Researcher: The starting design is an antibody Fv against the phage tail assembly chaperone protein, TAC, from Bacillota.

Target: MRYTEFKVGDNEYKLRLAANEMVNIEKKIGANILDIFMKEGQIPTMEELLMVLHGSLQKFQHNITLADTYDIYDEYVDDGGTFEDLIEVIIDVFEVSGFFKKEDLEEGKKKLEESQKKKSK

Starting design: VH: QVQLVQSGAEVKKPGASVKVSCKAFGYTFTDDDIHWVRQAPGQGLEWVGWIDPESGKTKYAQKFQGRVTMTRDTSISTAYMELSRLRSDDTAVYYCARMPYGDYYGSFDVWGQGTMVTVSS VL: DIQMTQSPSSVSASVGDRVTIACRASQDLYGELNWYQQRPGKAPQLLIYAASNLQSGVPSRFSGSGSGTDFTLTINSLQPEDFATYYCQQFFQLPLTFGGGTKLEIK

Here is the predicted structure of the unmutated complex.
Amino acid sequence: MRYTEFKVGDNEYKLRLAANEMVNIEKKIGANILDIFMKEGQIPTMEELLMVLHGSLQKFQHNITLADTYDIYDEYVDDGGTFEDLIEVIIDVFEVSGFFKKEDLEEGKKKLEESQKKKSK
Amino acid sequence: QVQLVQSGAEVKKPGASVKVSCKAFGYTFTDDDIHWVRQAPGQGLEWVGWIDPESGKTKYAQKFQGRVTMTRDTSISTAYMELSRLRSDDTAVYYCARMPYGDYYGSFDVWGQGTMVTVSS
Amino acid sequence: DIQMTQSPSSVSASVGDRVTIACRASQDLYGELNWYQQRPGKAPQLLIYAASNLQSGVPSRFSGSGSGTDFTLTINSLQPEDFATYYCQQFFQLPLTFGGGTKLEIK
């Protein structure tokens, strides 16, 4: 069974995004989720990022609410994680969930990292 | 067909306990969570808590904490809710309901038929 | 806890009518709201999940809409079997909470 490991505090979560969860998230947001995370010049909102994280928690965890997901993010940041780090986790989730080929995922990561370097200079 | 079948009606005195059973048919009992919801006569629906049948983990609404115990027997695909120190305002129909785990969205897609618990002196 | 307010508490309508039922939450639910139908003496049955998704086997005359704090259940062309009580339920946060119900009665 393919999944992305996601460690937060003392918890080790398994992330996988099912197709029906993706469809539901896209209905809620009114936009293509892959474009939001992968399109050059796009950065997801906190709400979009956490809705996807919430959907990614459903396959392997019991009764994780969206409110719980907000708490998980805060704990992730307390552990030293960042918003940008979580985007990279979600891109890995898209790959293990079958939305991308591995090669396309690595190229997207390179583009994101290069874009962030340019902005910080 | 997926079905939840509950034990029969109970009449209890104040201070007693009641244990309601909920037997699952037509699916793998440990795959999905069981929630308990009650409905006082002529009133709306009130969430009591849930159990994960695989691990036995539970969570209760604060109102019932200390008085409710949810258990299960996986060998007979049966969940139980025990409510102690009964009061007249515990008179209600008690439902068990399935919340699908993994690909589902916090909804109760299958309900038991309900168990009337009457608390009177 | 998230308060769920349904309106109206009851409505009288005729077969063939279009009816709307409102559900208001005390905070943003981010679309995490479900609708149930309960016929007299029966357990509730799921109609709509995640605001707008029709449960398998539910007739297309039922639809859900809304976002944020305000949600609507619509029944187009009422049938005799639709006279029941309808409940909204949020799943954004524990404890899970229900609206007070809307009773749909035959006129």

How does it sit?

Modeller: All structures and outcomes here are computed predictions, untested by experiment. H: and L: mark the binder's heavy and light chains, target residues have no prefix, and numbering is sequential along each chain.

The heavy chain meets a target loop: H:D33 hydrogen-bonds to H62 and N63, H:W50 rests against N63, and H:Y101 lies along F60 to H62. L:Y30 and L:F92 cover a helical patch around L66, while L:E32 forms a salt bridge with K28.

Researcher: What does the replacement L:Q93K, in CDR-L3, do?

Modeller: Predicted binding is essentially unchanged. Lysine leans on A67 as glutamine does, although L:F92 loses its backbone hydrogen bond to T65 and H:Y105 leaves N24. The starting sequence remains the working design.

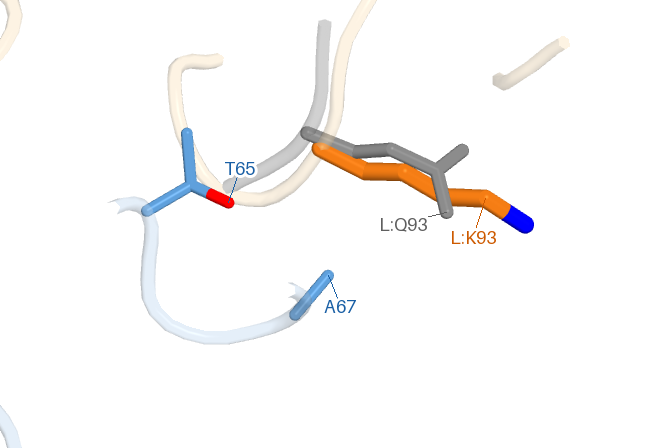
L:Q93K beside T65 and A67, with the old side chain gray, the new one orange and target residues blue. The close-ups each come from a single predicted structure, whose polar contacts are dashed; only those that persist from model to model count as bonds in the text.

Researcher: And its neighbour, L:L94Y?

Modeller: This is predicted to stabilize the complex greatly. Leucine only grazes T65, whereas tyrosine packs against it and hydrogen-bonds to the N63 backbone, probably anchoring the target loop. L:F91 also settles against N63, I64 and T65. This candidate becomes the working design.

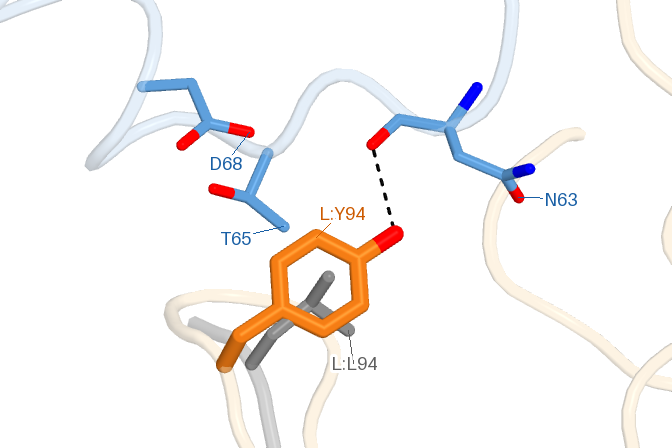
L:L94Y with N63, T65 and D68.

Researcher: What about L:N53T in CDR-L2?

Modeller: It is predicted to impair binding. Asparagine hydrogen-bonds to N24 and K27 on a target helix, but threonine keeps only the K27 bond, perhaps because its shorter side chain cannot span the pair. L:N53 stays.

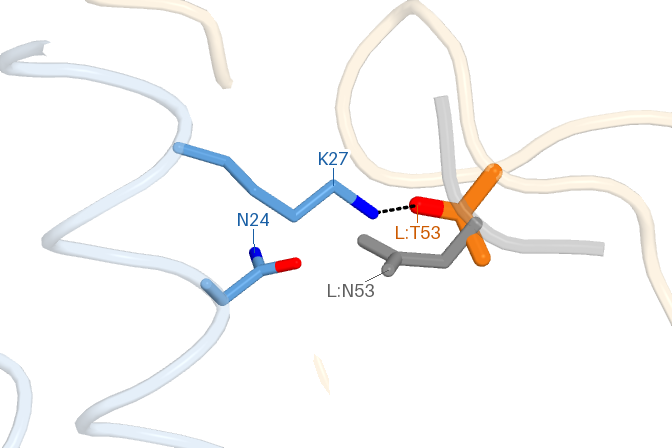
L:N53T with N24 and K27.

Researcher: How does H:D33Q/H:D52H/H:Y101T/L:G31D fare?

Modeller: The combination is predicted to destabilize the complex severely and is dropped. The replaced heavy-chain residues all engage H62 in the working design, while L:G31 skims K28. Disturbing the surroundings of H62 may be the cause, but the candidate has no reliable placement, so its contacts are unknown.

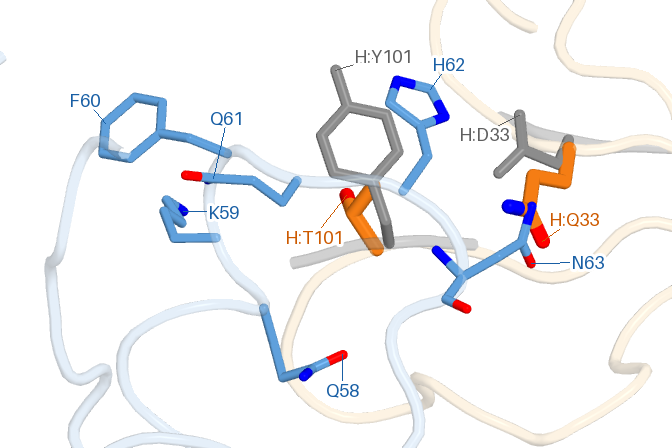
H:Y101T and H:D33Q laid onto the working design's pose, with Q58 through N63.

Researcher: And H:D52L/H:Y104F/L:N53D/L:F91T?

Modeller: These replacements are predicted to impair binding greatly, and none is kept. Beforehand, H:D52 touches H62, H:Y104 brushes N20, L:N53 bonds to N24 and K27, and L:F91 lines N63 to T65. Afterwards the binding arrangement is too uncertain to show which change matters.

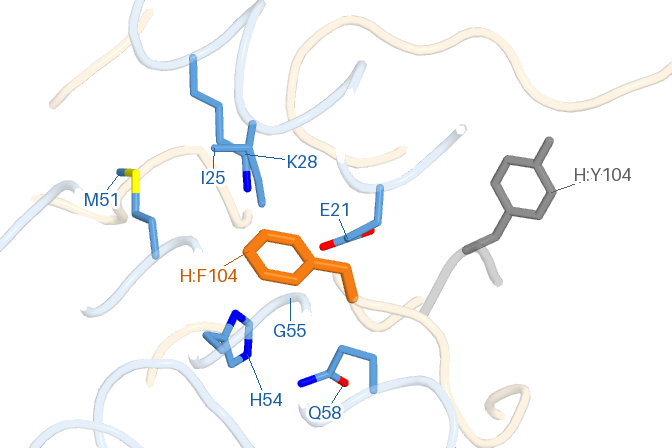
H:Y104F superimposed on the working design's pose, with nearby residues including E21, K28, H54 and Q58.

Researcher: What happens with H:Y101N/H:Y104W/L:F91L/L:F92L?

Modeller: A large destabilization is predicted, so the working design stands. The candidate removes aromatic rings that cover F60 through A67 and Y70, and enlarges one near N20. Lost packing is a plausible cause, but no dependable pose emerges to confirm it.

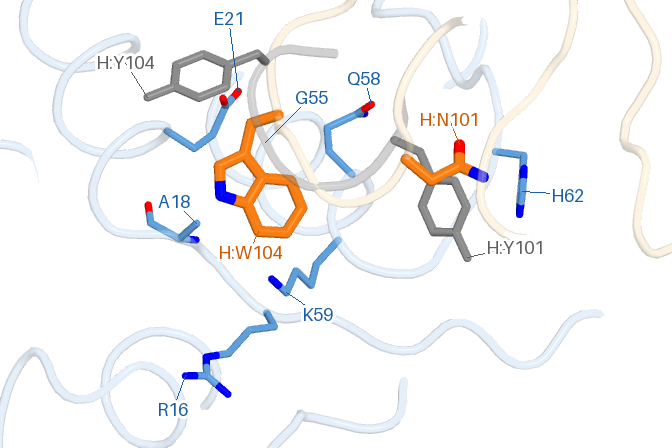
H:Y104W and H:Y101N laid onto the working design's pose, with residues including E21, Q58, K59 and H62.

Researcher: What about H:M99R/H:P100S/L:F91Y/L:Q93K?

Modeller: Together they are predicted to improve binding, giving a new working design. In CDR-H3, neither H:R99 nor H:S100 holds a steady target contact. L:Y91 only brushes T65, giving up the phenylalanine's packing, and L:K93 keeps the A67 contact. Elsewhere, the H:G102 backbone gains a hydrogen bond to N20 and L:E32 reaches L66, while some heavy-chain contacts with H62 and N63 disappear. The loops may have shifted favorably, but the contacts do not clearly explain the gain, and no single replacement can be credited.

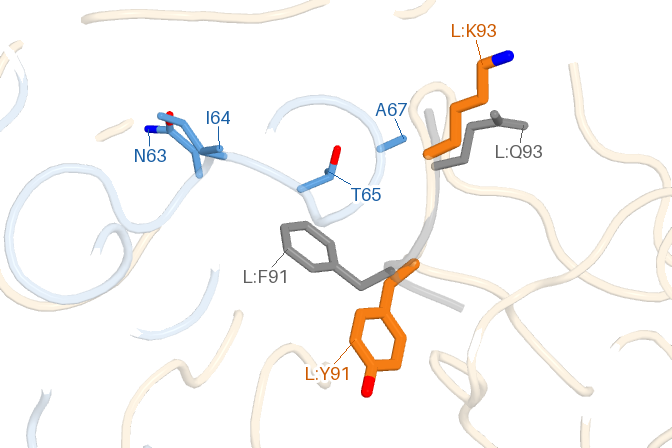
L:F91Y and L:Q93K with N63, I64, T65 and A67.

Researcher: From there, what does H:G102Q/L:Y91N/L:K93G/L:Y94Q do?

Modeller: It is predicted to destabilize the complex sharply and is set aside. It alters the glycine bonded to N20 and removes CDR-L3 side chains that meet N63, T65 and A67. With the new pose unresolved, their contributions cannot be separated.

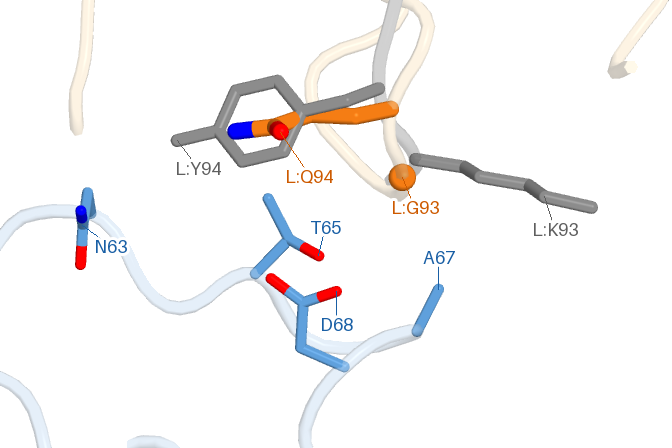
L:Y94Q and L:K93G with N63, T65, A67 and D68.

Researcher: And L:Y30L in CDR-L1?

Modeller: Modelled binding stays about level. Leucine keeps the contacts with E47 and L66 and adds M51 and Y70, suggesting that this patch accepts a hydrophobic side chain without a ring. L:D28 comes close to the similarly charged E47, which may offset any benefit. L:Y30 is retained.

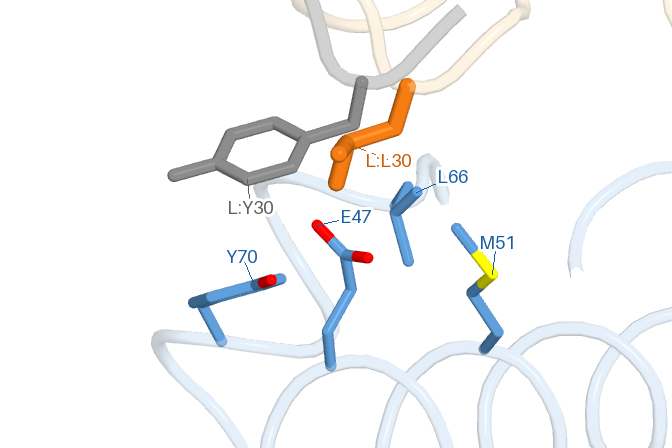
L:Y30L with E47, M51, L66 and Y70.

Researcher: How about H:G102P/H:Y105H/L:L29I/L:Y94N?

Modeller: This candidate is predicted to impair binding heavily and is not adopted. H:P102 preserves the backbone bond to N20, H:H105 trades E21 for packing and a hydrogen bond with N24, and position L:29 still has no steady target contact. L:N94 loses the N63 bond and merely grazes T65 and D68, making it a suspect, though it is not tested alone.

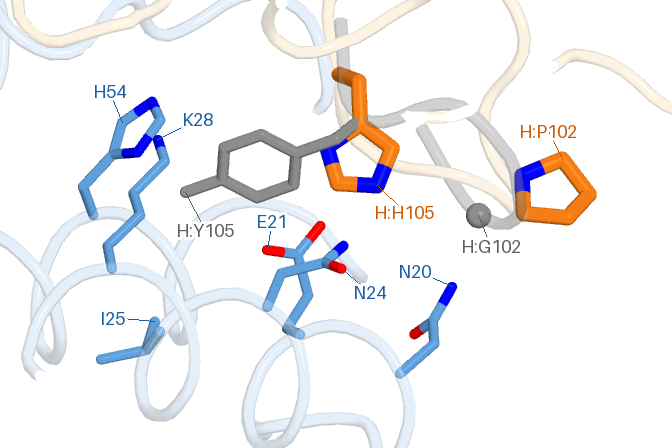
H:Y105H and H:G102P with N20, E21, N24, I25, K28 and H54.

Researcher: What does L:Y94K do?

Modeller: The prediction is a much less stable complex, so tyrosine stays. Lysine still bonds to the N63 backbone and even adds a salt bridge with D68, but it loses the packing against T65. A flexible, charged chain apparently cannot substitute for the ring.

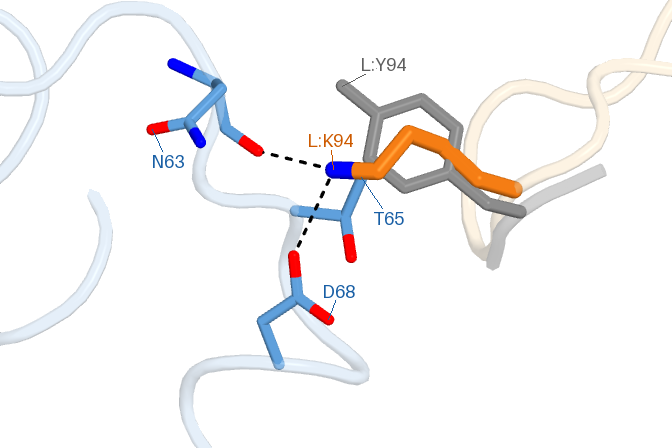
L:Y94K with N63, T65 and D68.

Researcher: And L:K93E?

Modeller: Reversing the charge is predicted to impair binding. Lysine rests on A67, whereas glutamate makes only glancing contact with T65 and A67. Since neutral glutamine performs like lysine in the starting design, the trouble may be lost packing or a negative charge near D68. L:K93 is kept.

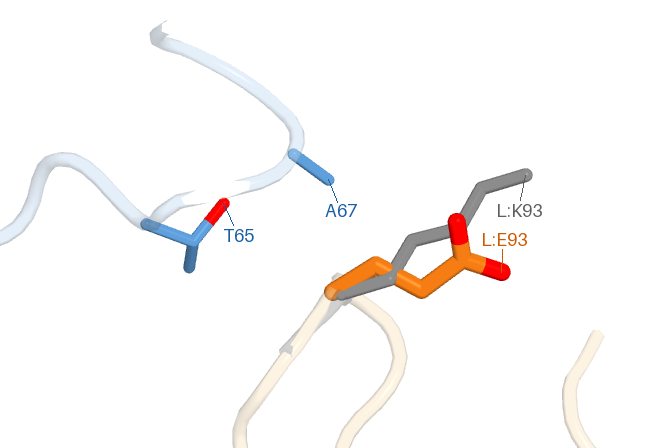
L:K93E with T65 and A67.

Researcher: What comes of H:Y101Q/H:Y105W/L:Y30F/L:F92L?

Modeller: The set is predicted to destabilize the complex greatly and is discarded. L:F30 and L:L92 preserve their predecessors' contacts, but H:Q101 lets go of H62 and H:W105 of E21, while H:Y104 picks up K28. The CDR-H3 losses may be responsible, although preserved light-chain contacts need not be equally favorable.

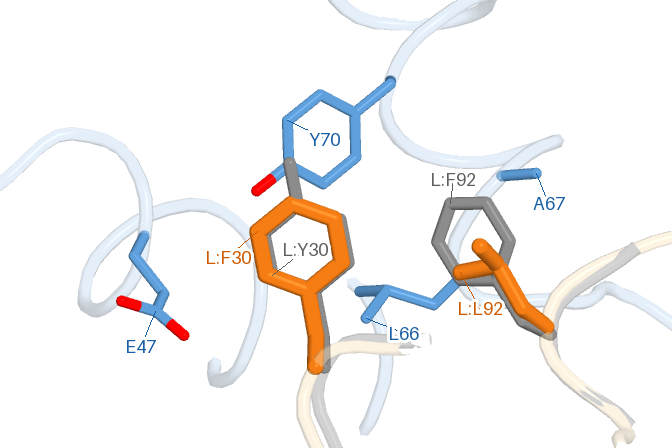
L:Y30F and L:F92L with E47, L66, A67 and Y70.

Researcher: How does L:F92S fare?

Modeller: Predicted binding is far weaker, and phenylalanine remains. Serine retains the backbone-to-backbone hydrogen bond with A67, but loses the packing against L66 and A67 and the backbone bond to T65. L:E32 also leaves L66. A small polar side chain probably cannot cover this hydrophobic patch.

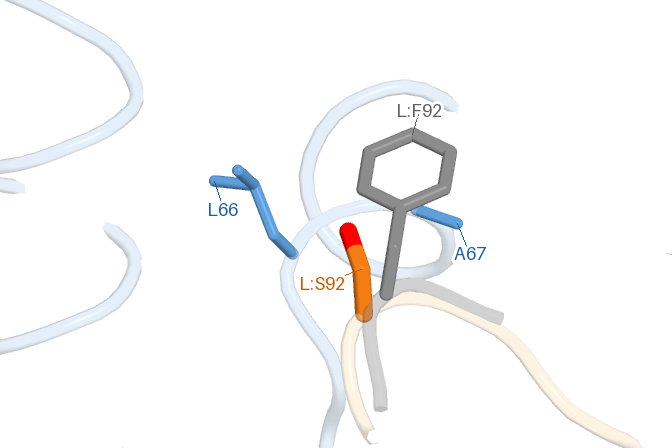
L:F92S with L66 and A67.

Researcher: What about H:Y105V in CDR-H3?

Modeller: It makes little difference to predicted stability. Tyrosine lies against E21, while valine scarcely reaches Q58, so the E21 contact seems dispensable. The working design is unchanged.

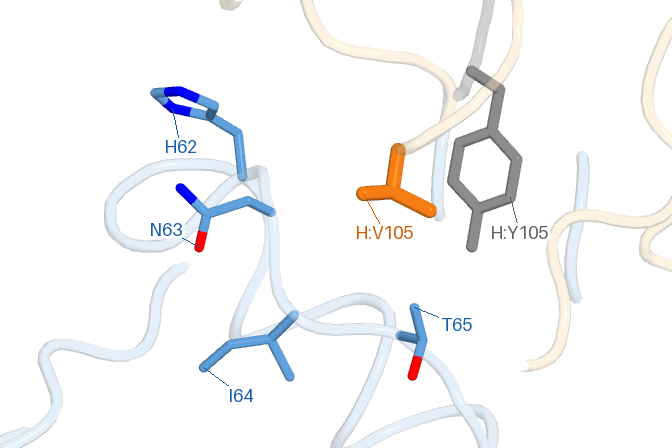
H:Y105V with H62, N63, I64 and T65, the old binder laid onto the new pose.

Researcher: And L:Y94F?

Modeller: Removing the hydroxyl is predicted to impair binding severely. Phenylalanine still packs against T65 but cannot make the side-chain hydrogen bond to the N63 backbone. Taken with the lysine candidate, this suggests that the site needs packing and hydrogen bonding together. L:Y94 stays.

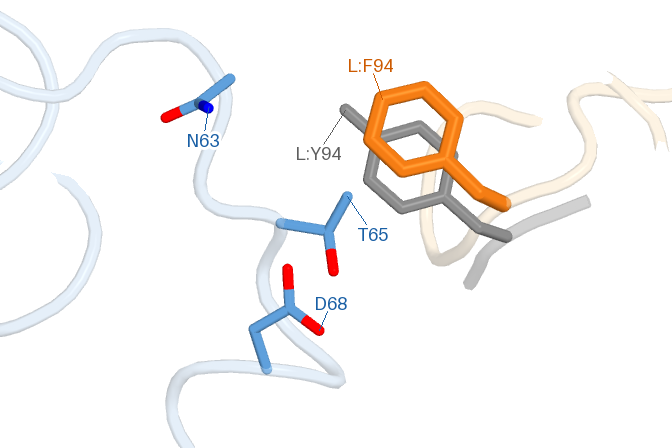
L:Y94F with N63, T65 and D68.

Researcher: What does L:F92W do?

Modeller: It is predicted to destabilize the complex greatly and is not carried forward. Tryptophan covers L66 and A67 and extends to Y70, but the backbone hydrogen bonds to T65 and A67 vanish. The larger ring may push the binder's backbone out of position.

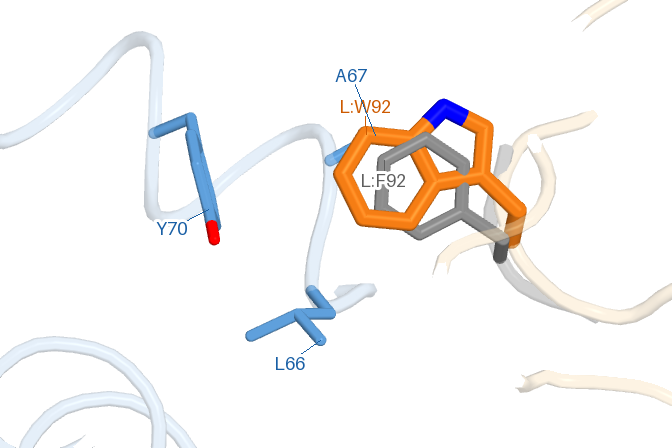
L:F92W with L66, A67 and Y70.

Researcher: Which design comes out best overall?

Modeller: The one carrying H:M99R/H:P100S/L:F91Y/L:Q93K/L:L94Y, which is predicted to bind far better than the start, with a confidently modelled interface.

Final design: VH: QVQLVQSGAEVKKPGASVKVSCKAFGYTFTDDDIHWVRQAPGQGLEWVGWIDPESGKTKYAQKFQGRVTMTRDTSISTAYMELSRLRSDDTAVYYCARRSYGDYYGSFDVWGQGTMVTVSS VL: DIQMTQSPSSVSASVGDRVTIACRASQDLYGELNWYQQRPGKAPQLLIYAASNLQSGVPSRFSGSGSGTDFTLTINSLQPEDFATYYCQQYFKYPLTFGGGTKLEIK

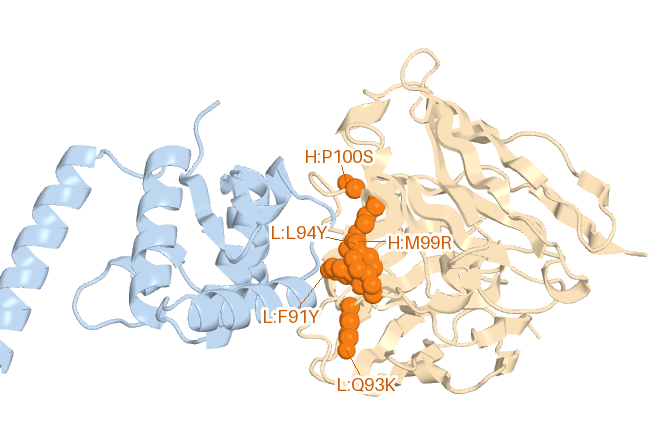
The whole final complex, with the target pale blue, the binder pale orange and side chains that differ from the start as orange spheres.

Researcher: So what does this target want from a binder?

Modeller: The predictions favor a close fit between CDR-L3 and the stretch from N63 to A67. At L:94 they favor tyrosine, whose ring covers T65 while its hydroxyl reaches the N63 backbone. At L:92 they favor phenylalanine, apparently large enough to cover L66 and A67 yet small enough to preserve the backbone hydrogen bonds.

Asparagine is preferred to threonine at L:53, and L:93 accepts lysine or glutamine. H:D33 and H:Y101 at H62 look worth keeping, though that evidence comes only from combined replacements, and the salt bridge from L:E32 to K28 persists without being tested. There is more freedom at L:30, which tolerates leucine, and H:105, which tolerates valine.

The predictions argue against glutamate at L:93, against serine or tryptophan at L:92, and against giving up either the ring or the hydroxyl at L:94, even in exchange for a salt bridge.